# Nanobody variants against ribosomal protein uL29

The target was uL29, a small protein of the large ribosomal subunit. The binder, a nanobody (VHH), was modelled against a helical site that mixes hydrophobic and charged side chains.

Target sequence: MALDKIQNLSDGELKTEEAKAAEQLFRLRFQQGLGNNEGVKNIRGLRKDVARIKTLESQRRLGIAKAPTETDAPTTKKKAKKG

Starting nanobody: QLQLVESGGGLVQAGGSLRLSCTASGSAVVMGWFRQGPGKEREFVAYIILITDKIYYADSVKGRFTISRDNAKNTLYLQMNSLKSEDTAVYYCAALEGVHALDGVWGKGTRVTVSS

In silico complex, binder last:
């Protein structure tokens, strides 16, 4: 996941991405063994993604960072979305 | 330093029911159950994504086992119905913490024995 794109997500999208990353971490940690370096790299990357997401959520909750409006968030600006 | 304490294991007749509990000492973002039967590898049973309340079950337990939770008590439950001898295992609670860089923790386990 590109960290730059996390800053542009709405609060709802940020929560969804957090849930996806947490599920992947759980699967790697507990459902699949850590028998090789690929598993370790994936876990480290996912931890970094979740840490960044949680920091941004806290900053938005505390008013330190601004949540994007629908017009500011690239994901919410999808041209193909009609309903 | 998330800690998990399981309870509710015991001896039960085939076809019977048990409810397992797992109490967490702090917040988690995912919690779930695994089990290890005699001579077998530890296997997935069920988990819940606490952020979204989405639940997943292993195929071998679908329709018989149900996850639920009590957020006020920080407790996850596993209701096990229609138990079979193949469900005999040590059941482990597992969680990812929400505040400590998502470190994973295991509980000590609670033994379930299903007699024929």
């Amino acid at each position: 996941m590109a960290l730059d794109k996390i800053q542009n997500l709405s609060d709802g999208e940020l929560k969804t991405e957090e849930a996806k990353a947490a599920e992947q971490l759980f699967r790697l940690r507990f459902q699949q063994g850590l028998g090789n370096n690929e598993g370790v790299k994936n876990i480290r990357g996912l931890r970094k993604d979740v840490a960044r997401i949680k920091t941004l959520e806290s900053q938005r909750r505390l008013g330190i960072a601004k949540a994007p409006t629908e017009t500011d968030a690239p994901t919410t600006k999808k041209k193909a979305k009609k309903g | 330093q998330l800690q998990l304490v399981e309870s509710g294991g015991g001896l039960v007749q085939a076809g019977g029911s048990l409810r397992l509990s797992c109490t967490a000492s702090g917040s988690a973002v995912v919690m779930g159950w695994f089990r290890q039967g005699p001579g077998k590898e530890r296997e997935f049973v069920a988990y819940i994504i606490l952020i979204t309340d989405k639940i997943y079950y292993a195929d071998s337990v679908k329709g018989r086992f149900t996850i639920s939770r009590d957020n006020a008590k920080n407790t996850l439950y596993l209701q096990m119905n229609s138990l079979k001898s193949e469900d005999t295992a040590v059941y482990y609670c597992a969680a990812l913490e929400g505040v400590h860089a998502l470190d994973g923790v295991w509980g000590k386990g609670t033994r379930v024995t299903v007699s024929s």

All structures and binding effects described here were predicted by computer, and none was measured. Residues are numbered sequentially along each chain, not by an antibody scheme. Each round made one mutation in the best design so far.

## The binder's glycines near target Lys54, Phe26 and Phe30

Round 1 tried Gly98→Ser, at a glycine whose backbone hydrogen-bonded to target Lys54. The modelled interface deteriorated sharply. The variant could not be placed reliably, so its contacts were unknown. Glycine allows backbone shapes that other residues resist, and this loop may have needed one.

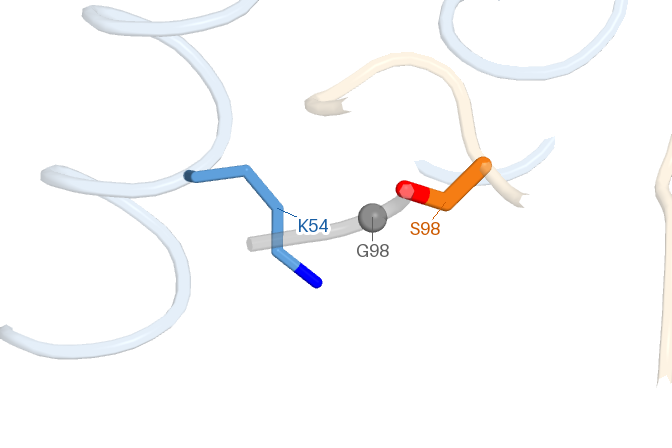
Gly98→Ser beside target Lys54, with the old side chain in gray, the new one in orange and target residues in blue. Dashes in these pictures mark polar contacts in a single prediction; the text goes by what most predictions agree on, which may be fewer bonds.

In round 2, Gly32→Glu replaced a residue that only grazed target Phe26. The result was a large predicted loss, with no dependable model of the complex. Glutamate probably brought too much bulk and charge next to the aromatic ring.

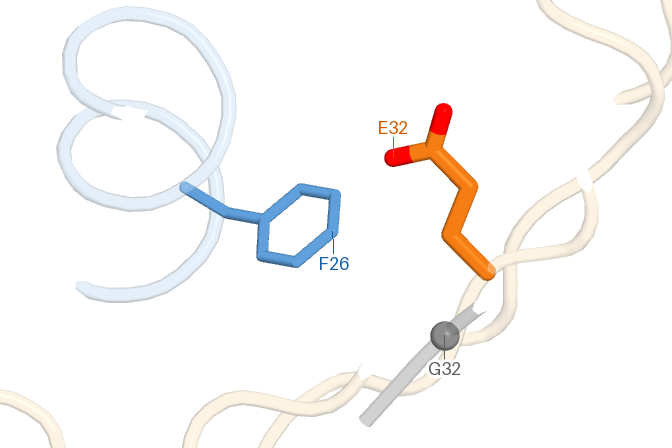
Gly32→Glu with target Phe26.

Gly104 lay in faint contact with target Arg29 and Phe30, and round 3 tested Gly104→Trp. This was predicted to weaken binding greatly. No clear binding geometry emerged, perhaps because the rigid indole was too large for the available space.

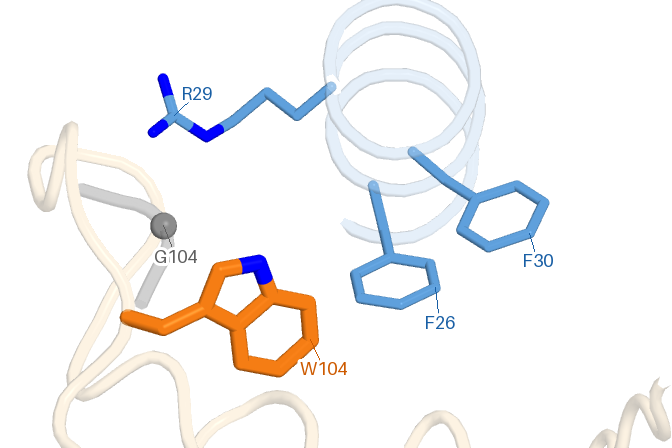
Gly104→Trp with target Phe26, Arg29 and Phe30.

## Contacts with target Ala22, Leu25 and Val50

Round 4 made Val29→Arg, where the valine had rested against target Ala22. The mutation was expected to hurt, and the arginine's contacts remained uncertain. A long, charged side chain may have been a poor partner for alanine's methyl group, particularly with target Lys54 nearby.

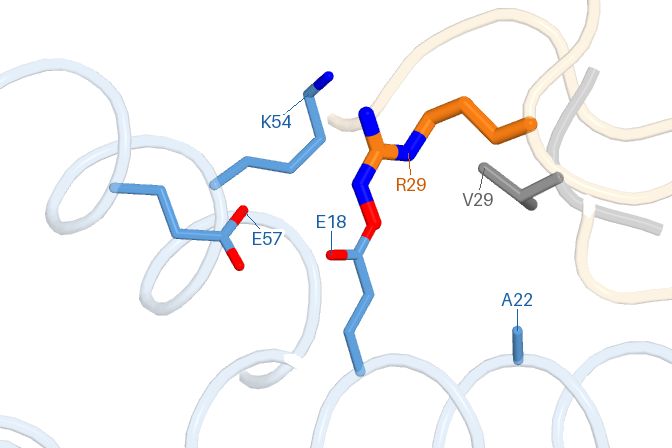
Val29→Arg with target Glu18, Ala22, Lys54 and Glu57.

The binder's Leu102 sat against target Leu25 and Val50. Round 5, Leu102→Gln, brought a predicted loss and left the nanobody's placement in doubt. Glutamine is close to leucine in size, so its polar amide was the likelier problem on this hydrophobic patch.

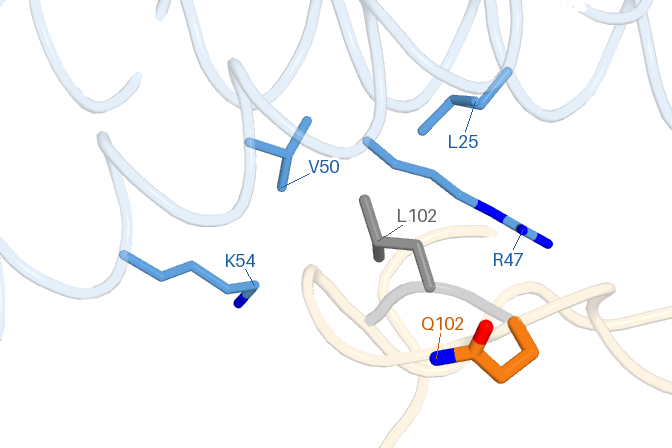
Leu102→Gln, laid onto the earlier design's pose, with target Leu25, Arg47, Val50 and Lys54.

Round 6 changed the same leucine, still against target Leu25 and Val50, with Leu102→Glu. The modelled interface deteriorated, again without a trustworthy arrangement. Any attraction to the target's nearby basic residues apparently failed to make up for removing a hydrophobic side chain.

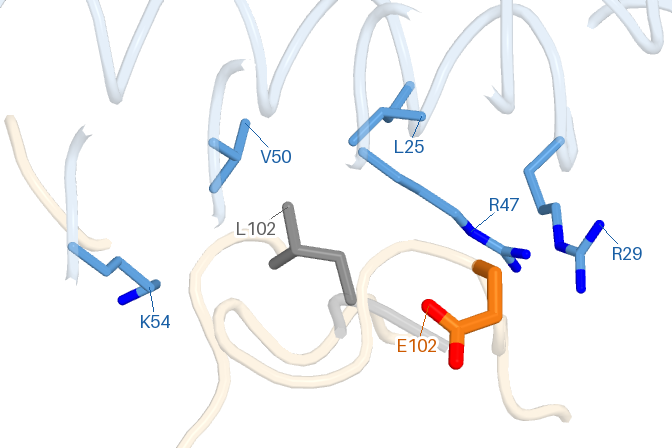
Leu102→Glu, overlaid on the earlier design's pose, with target Leu25, Arg29, Arg47, Val50 and Lys54.

## The target helix from Lys15 to Glu23

In round 7, Ile51→Asn altered a residue that packed against target Lys15, Glu18 and Ala19. A large predicted loss followed, and no new contacts could be assigned. Shorter and polar, asparagine probably could not cover the alanine and the carbon stems of its charged neighbours as isoleucine had.

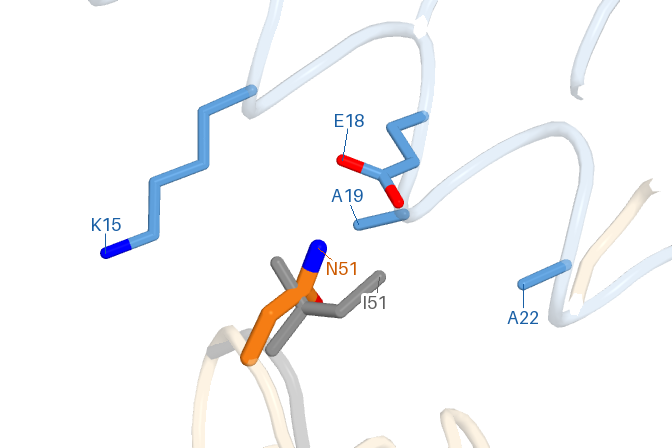
Ile51→Asn, placed on the earlier design's pose, with target Lys15, Glu18, Ala19 and Ala22.

Round 8 introduced Ile49→Trp, where the isoleucine had touched target Ala19 and Glu23. It was expected to hurt badly. The modelling settled on no convincing complex, possibly because such a large ring held the nanobody away from the helix.

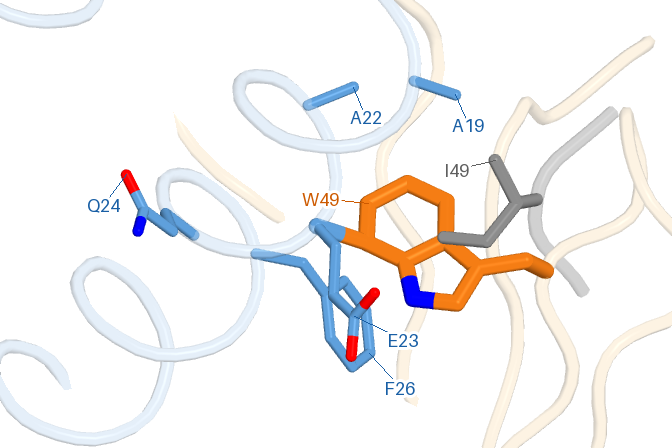
Ile49→Trp with target Ala19, Ala22, Glu23, Gln24 and Phe26.

Round 9 returned to the isoleucine lying on target Lys15, Glu18 and Ala19, this time with Ile51→Trp. Binding was predicted to weaken severely, and the orientation of the binder was unclear. Taken with the asparagine result, this suggested that the position depended on shape as well as hydrophobicity. The starting nanobody remained the best design so far.

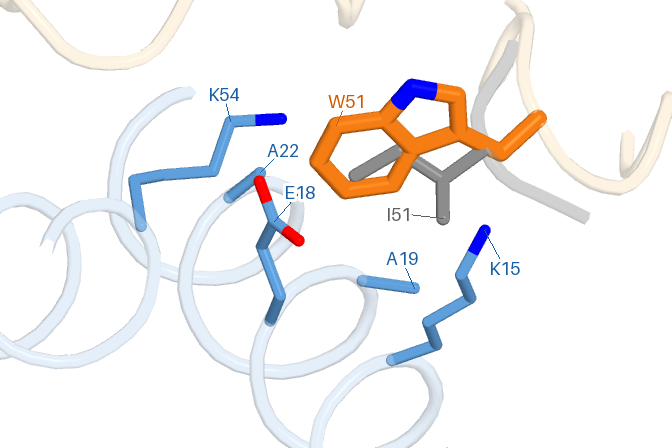
Ile51→Trp with target Lys15, Glu18, Ala19, Ala22 and Lys54.

## Around the target's aromatic pair, Phe26 and Phe30

Round 10 tested Gly104→Leu, at the glycine that just brushed target Arg29 and Phe30. The modelled interface improved, and the mutation was carried forward. Leu104 packed against target Phe26, Arg29 and Phe30, plausibly filling space that glycine left empty and tryptophan overfilled.

Contacts shifted elsewhere too. The backbones of binder Val99 and Ala101 gained hydrogen bonds to target Arg47 and Arg29, respectively. Binder Phe34 and Phe44 lost their packing against target Gln31, as did binder Ala94 against target Phe30.

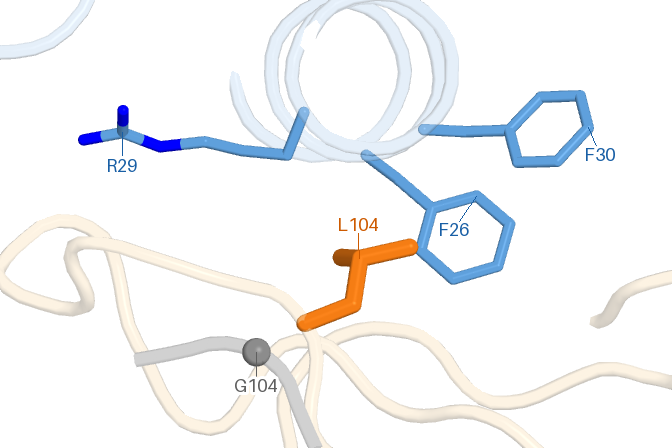
Gly104→Leu, with the old binder laid onto the new pose, beside target Phe26, Arg29 and Phe30.

In this design, the binder's Tyr47 hydrogen-bonded to target Glu23 and Arg27 and lay against both, as well as Phe26. Round 11 made Tyr47→Thr. The predicted loss was large, and the variant had no well-defined position on the target. Threonine keeps a hydroxyl, but it probably lacked the reach for those bonds, and it has no ring for packing.

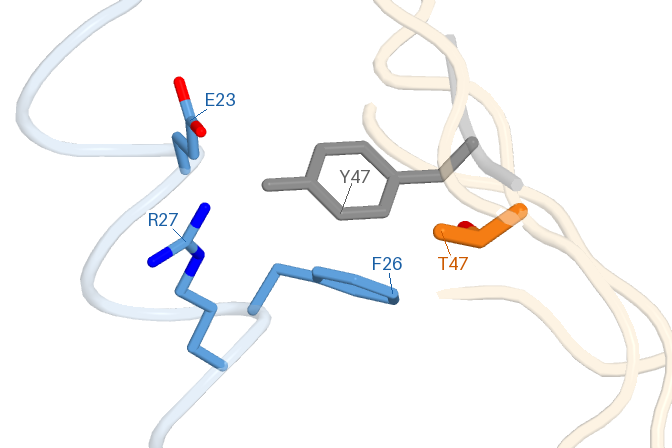
Tyr47→Thr with target Glu23, Phe26 and Arg27.

Round 12, Leu104→Asp, replaced the leucine that sat against target Phe26, Arg29 and Phe30. The modelled interface deteriorated greatly, leaving no reliable contacts to inspect. Burying a carboxylate beside the phenylalanines likely cost more than pairing with the arginine could return. Leucine was retained.

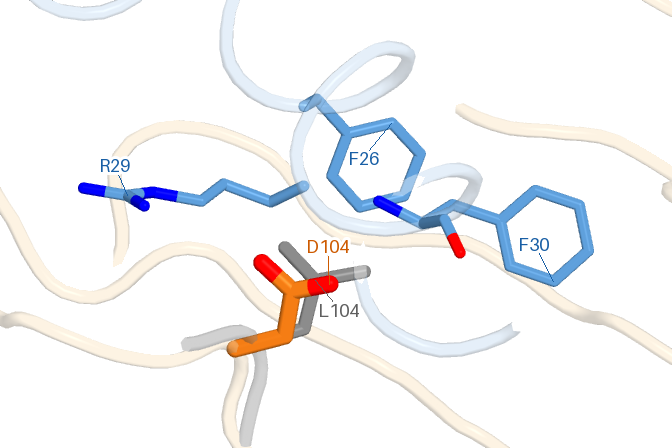
Leu104→Asp, superimposed on the earlier design's pose, with target Phe26, Arg29 and Phe30.

## The edge beside target Arg29

Round 13 tried Asp103→Arg. The aspartate had formed a salt bridge with target Arg47 in the starting design, but by now it only skimmed target Arg29. The mutation gave a predicted gain and was kept.

Arg103 also made only glancing contact with target Arg29, so its own contacts did not explain the result. Elsewhere, binder Leu96 and Leu102 regained packing against target Ala22 and Leu25, respectively, and the backbone hydrogen bond to target Arg47 passed from binder Val99 to Ala101. Packing was lost between binder Thr52 and target Ala19, and between binder Val99 and target Val50. The benefit may have come from the loop settling differently.

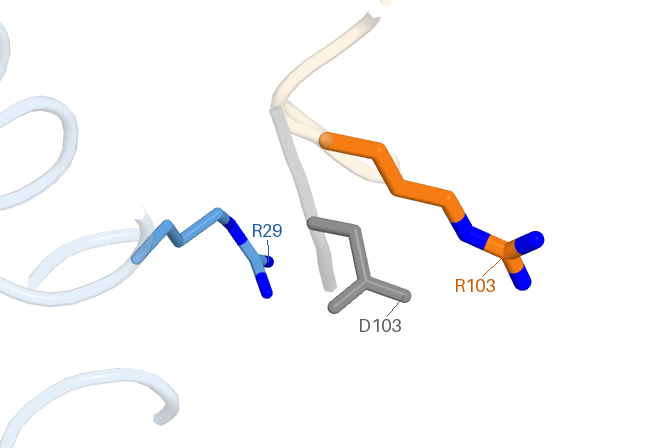
Asp103→Arg, with the old binder overlaid on the new pose, beside target Arg29.

In round 14, Arg103→Ala shortened the side chain that lightly touched target Arg29. Predicted binding was essentially unchanged, and arginine stayed. Alanine made the same marginal contact, suggesting that the previous gain owed more to removing aspartate than to adding a positive charge.

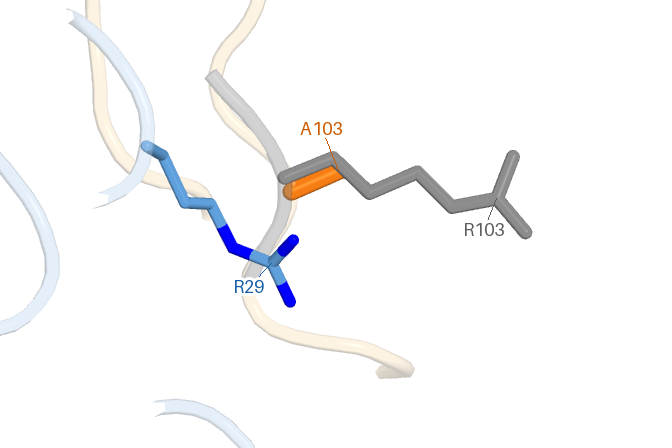
Arg103→Ala with target Arg29.

## Side chains facing target Ala22 and Arg47

Round 15 made Val30→Trp, at a valine nestled against target Ala22 and Phe26. This was predicted to weaken binding drastically. The complex could not be modelled with any certainty, and the likely cause was crowding in the middle of the interface.

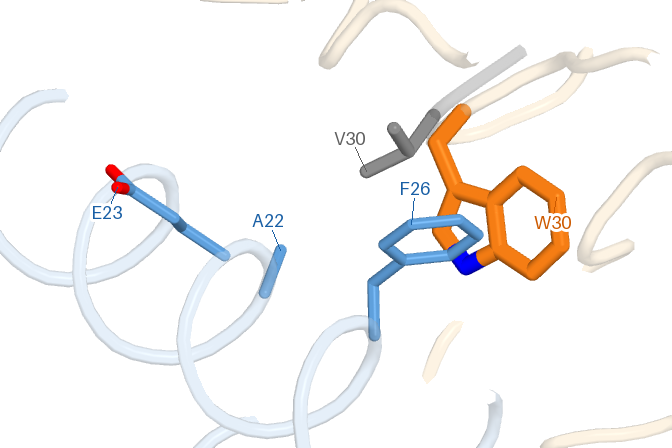
Val30→Trp with target Ala22, Glu23 and Phe26.

The backbone of binder Ala101 hydrogen-bonded to target Arg29 and Arg47. Round 16, Ala101→Met, was expected neither to help nor to hurt, so alanine remained. Methionine kept the bond to Arg29 but exchanged the one to Arg47 for packing against that residue, while binder Tyr56 gained packing against target Glu23. These changes may have roughly cancelled.

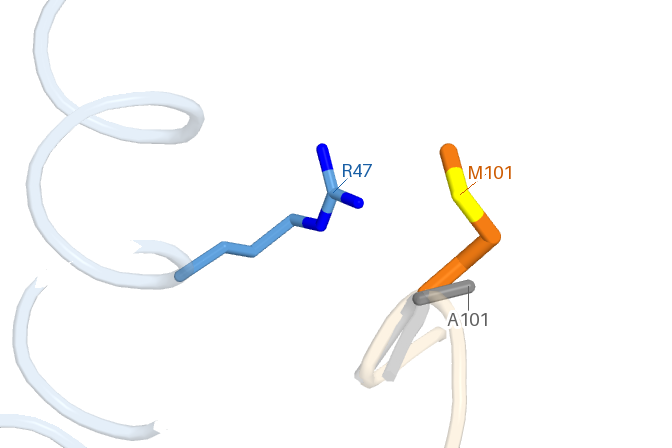
Ala101→Met with target Arg47.

Round 17 tested Val29→Leu, at the valine resting on target Ala22. It was predicted to strengthen binding and was adopted. Leu29 kept that contact and also reached target Lys54, and binder Tyr56 gained packing against target Glu23. Leucine's extra length probably extended the packing without the positive charge that arginine had brought to this position.

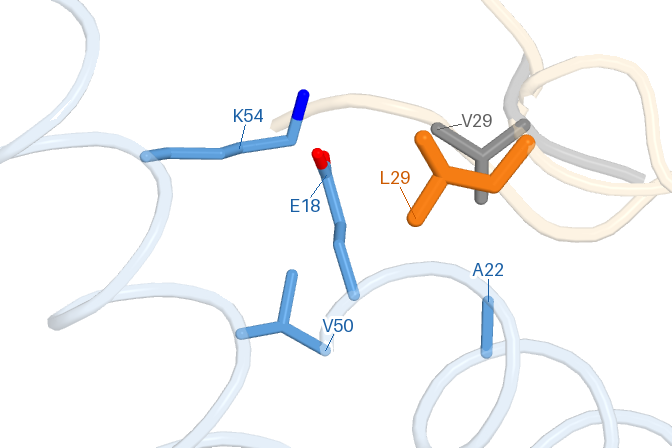
Val29→Leu with target Glu18, Ala22, Val50 and Lys54.

## The whole interface

The best design overall combined Gly104→Leu, Asp103→Arg and Val29→Leu. It showed a large predicted gain over the start, and its interface was modelled with confidence.

Final nanobody: QLQLVESGGGLVQAGGSLRLSCTASGSALVMGWFRQGPGKEREFVAYIILITDKIYYADSVKGRFTISRDNAKNTLYLQMNSLKSEDTAVYYCAALEGVHALRLVWGKGTRVTVSS

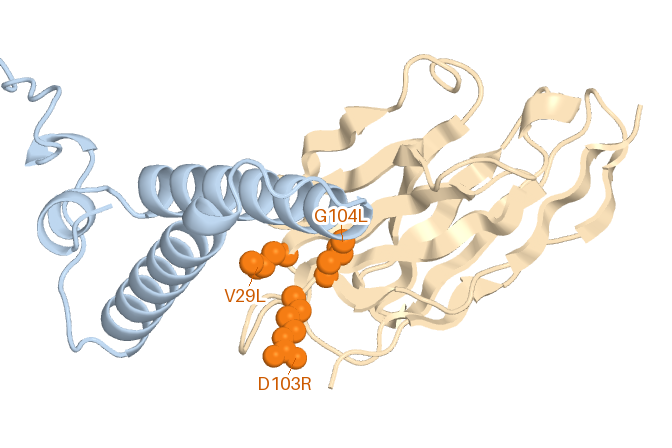
The whole final complex, with the target in pale blue, the binder in pale orange and the side chains that differ from the start as orange spheres.

## What uL29 wants from a binder

The predictions favored medium-sized aliphatic side chains along the target's helices. Binder Leu104 covered target Phe26, Arg29 and Phe30, binder Leu102 covered target Leu25, Arg47 and Val50, and binder Leu29 spanned target Ala22 and Lys54. The binder's Val30, Ile49 and Ile51 followed the helix from target Lys15 to Phe26. Binder Phe34, Tyr56, Leu96 and Trp106 added packing but were never varied.

Polar contacts in the favored design came from binder Tyr47, which reached target Glu23 and Arg27, and from the backbone of binder residues 101 and 102, facing target Arg29 and Arg47. Binder position 101 accepted alanine or methionine, and at 103 arginine and alanine fared alike, with aspartate less favored. Glycine was preferred at 32 and 98, though only one alternative was tried at each.

The predictions argued against tryptophan at binder positions 30, 49, 51 and 104, against polar or charged replacements at 29, 51, 102 and 104, and against shortening Tyr47 to threonine. Despite the site's many charges, they favored close-fitting hydrophobic side chains at these packing positions, with hydrogen bonds supplied by tyrosine and the loop backbone.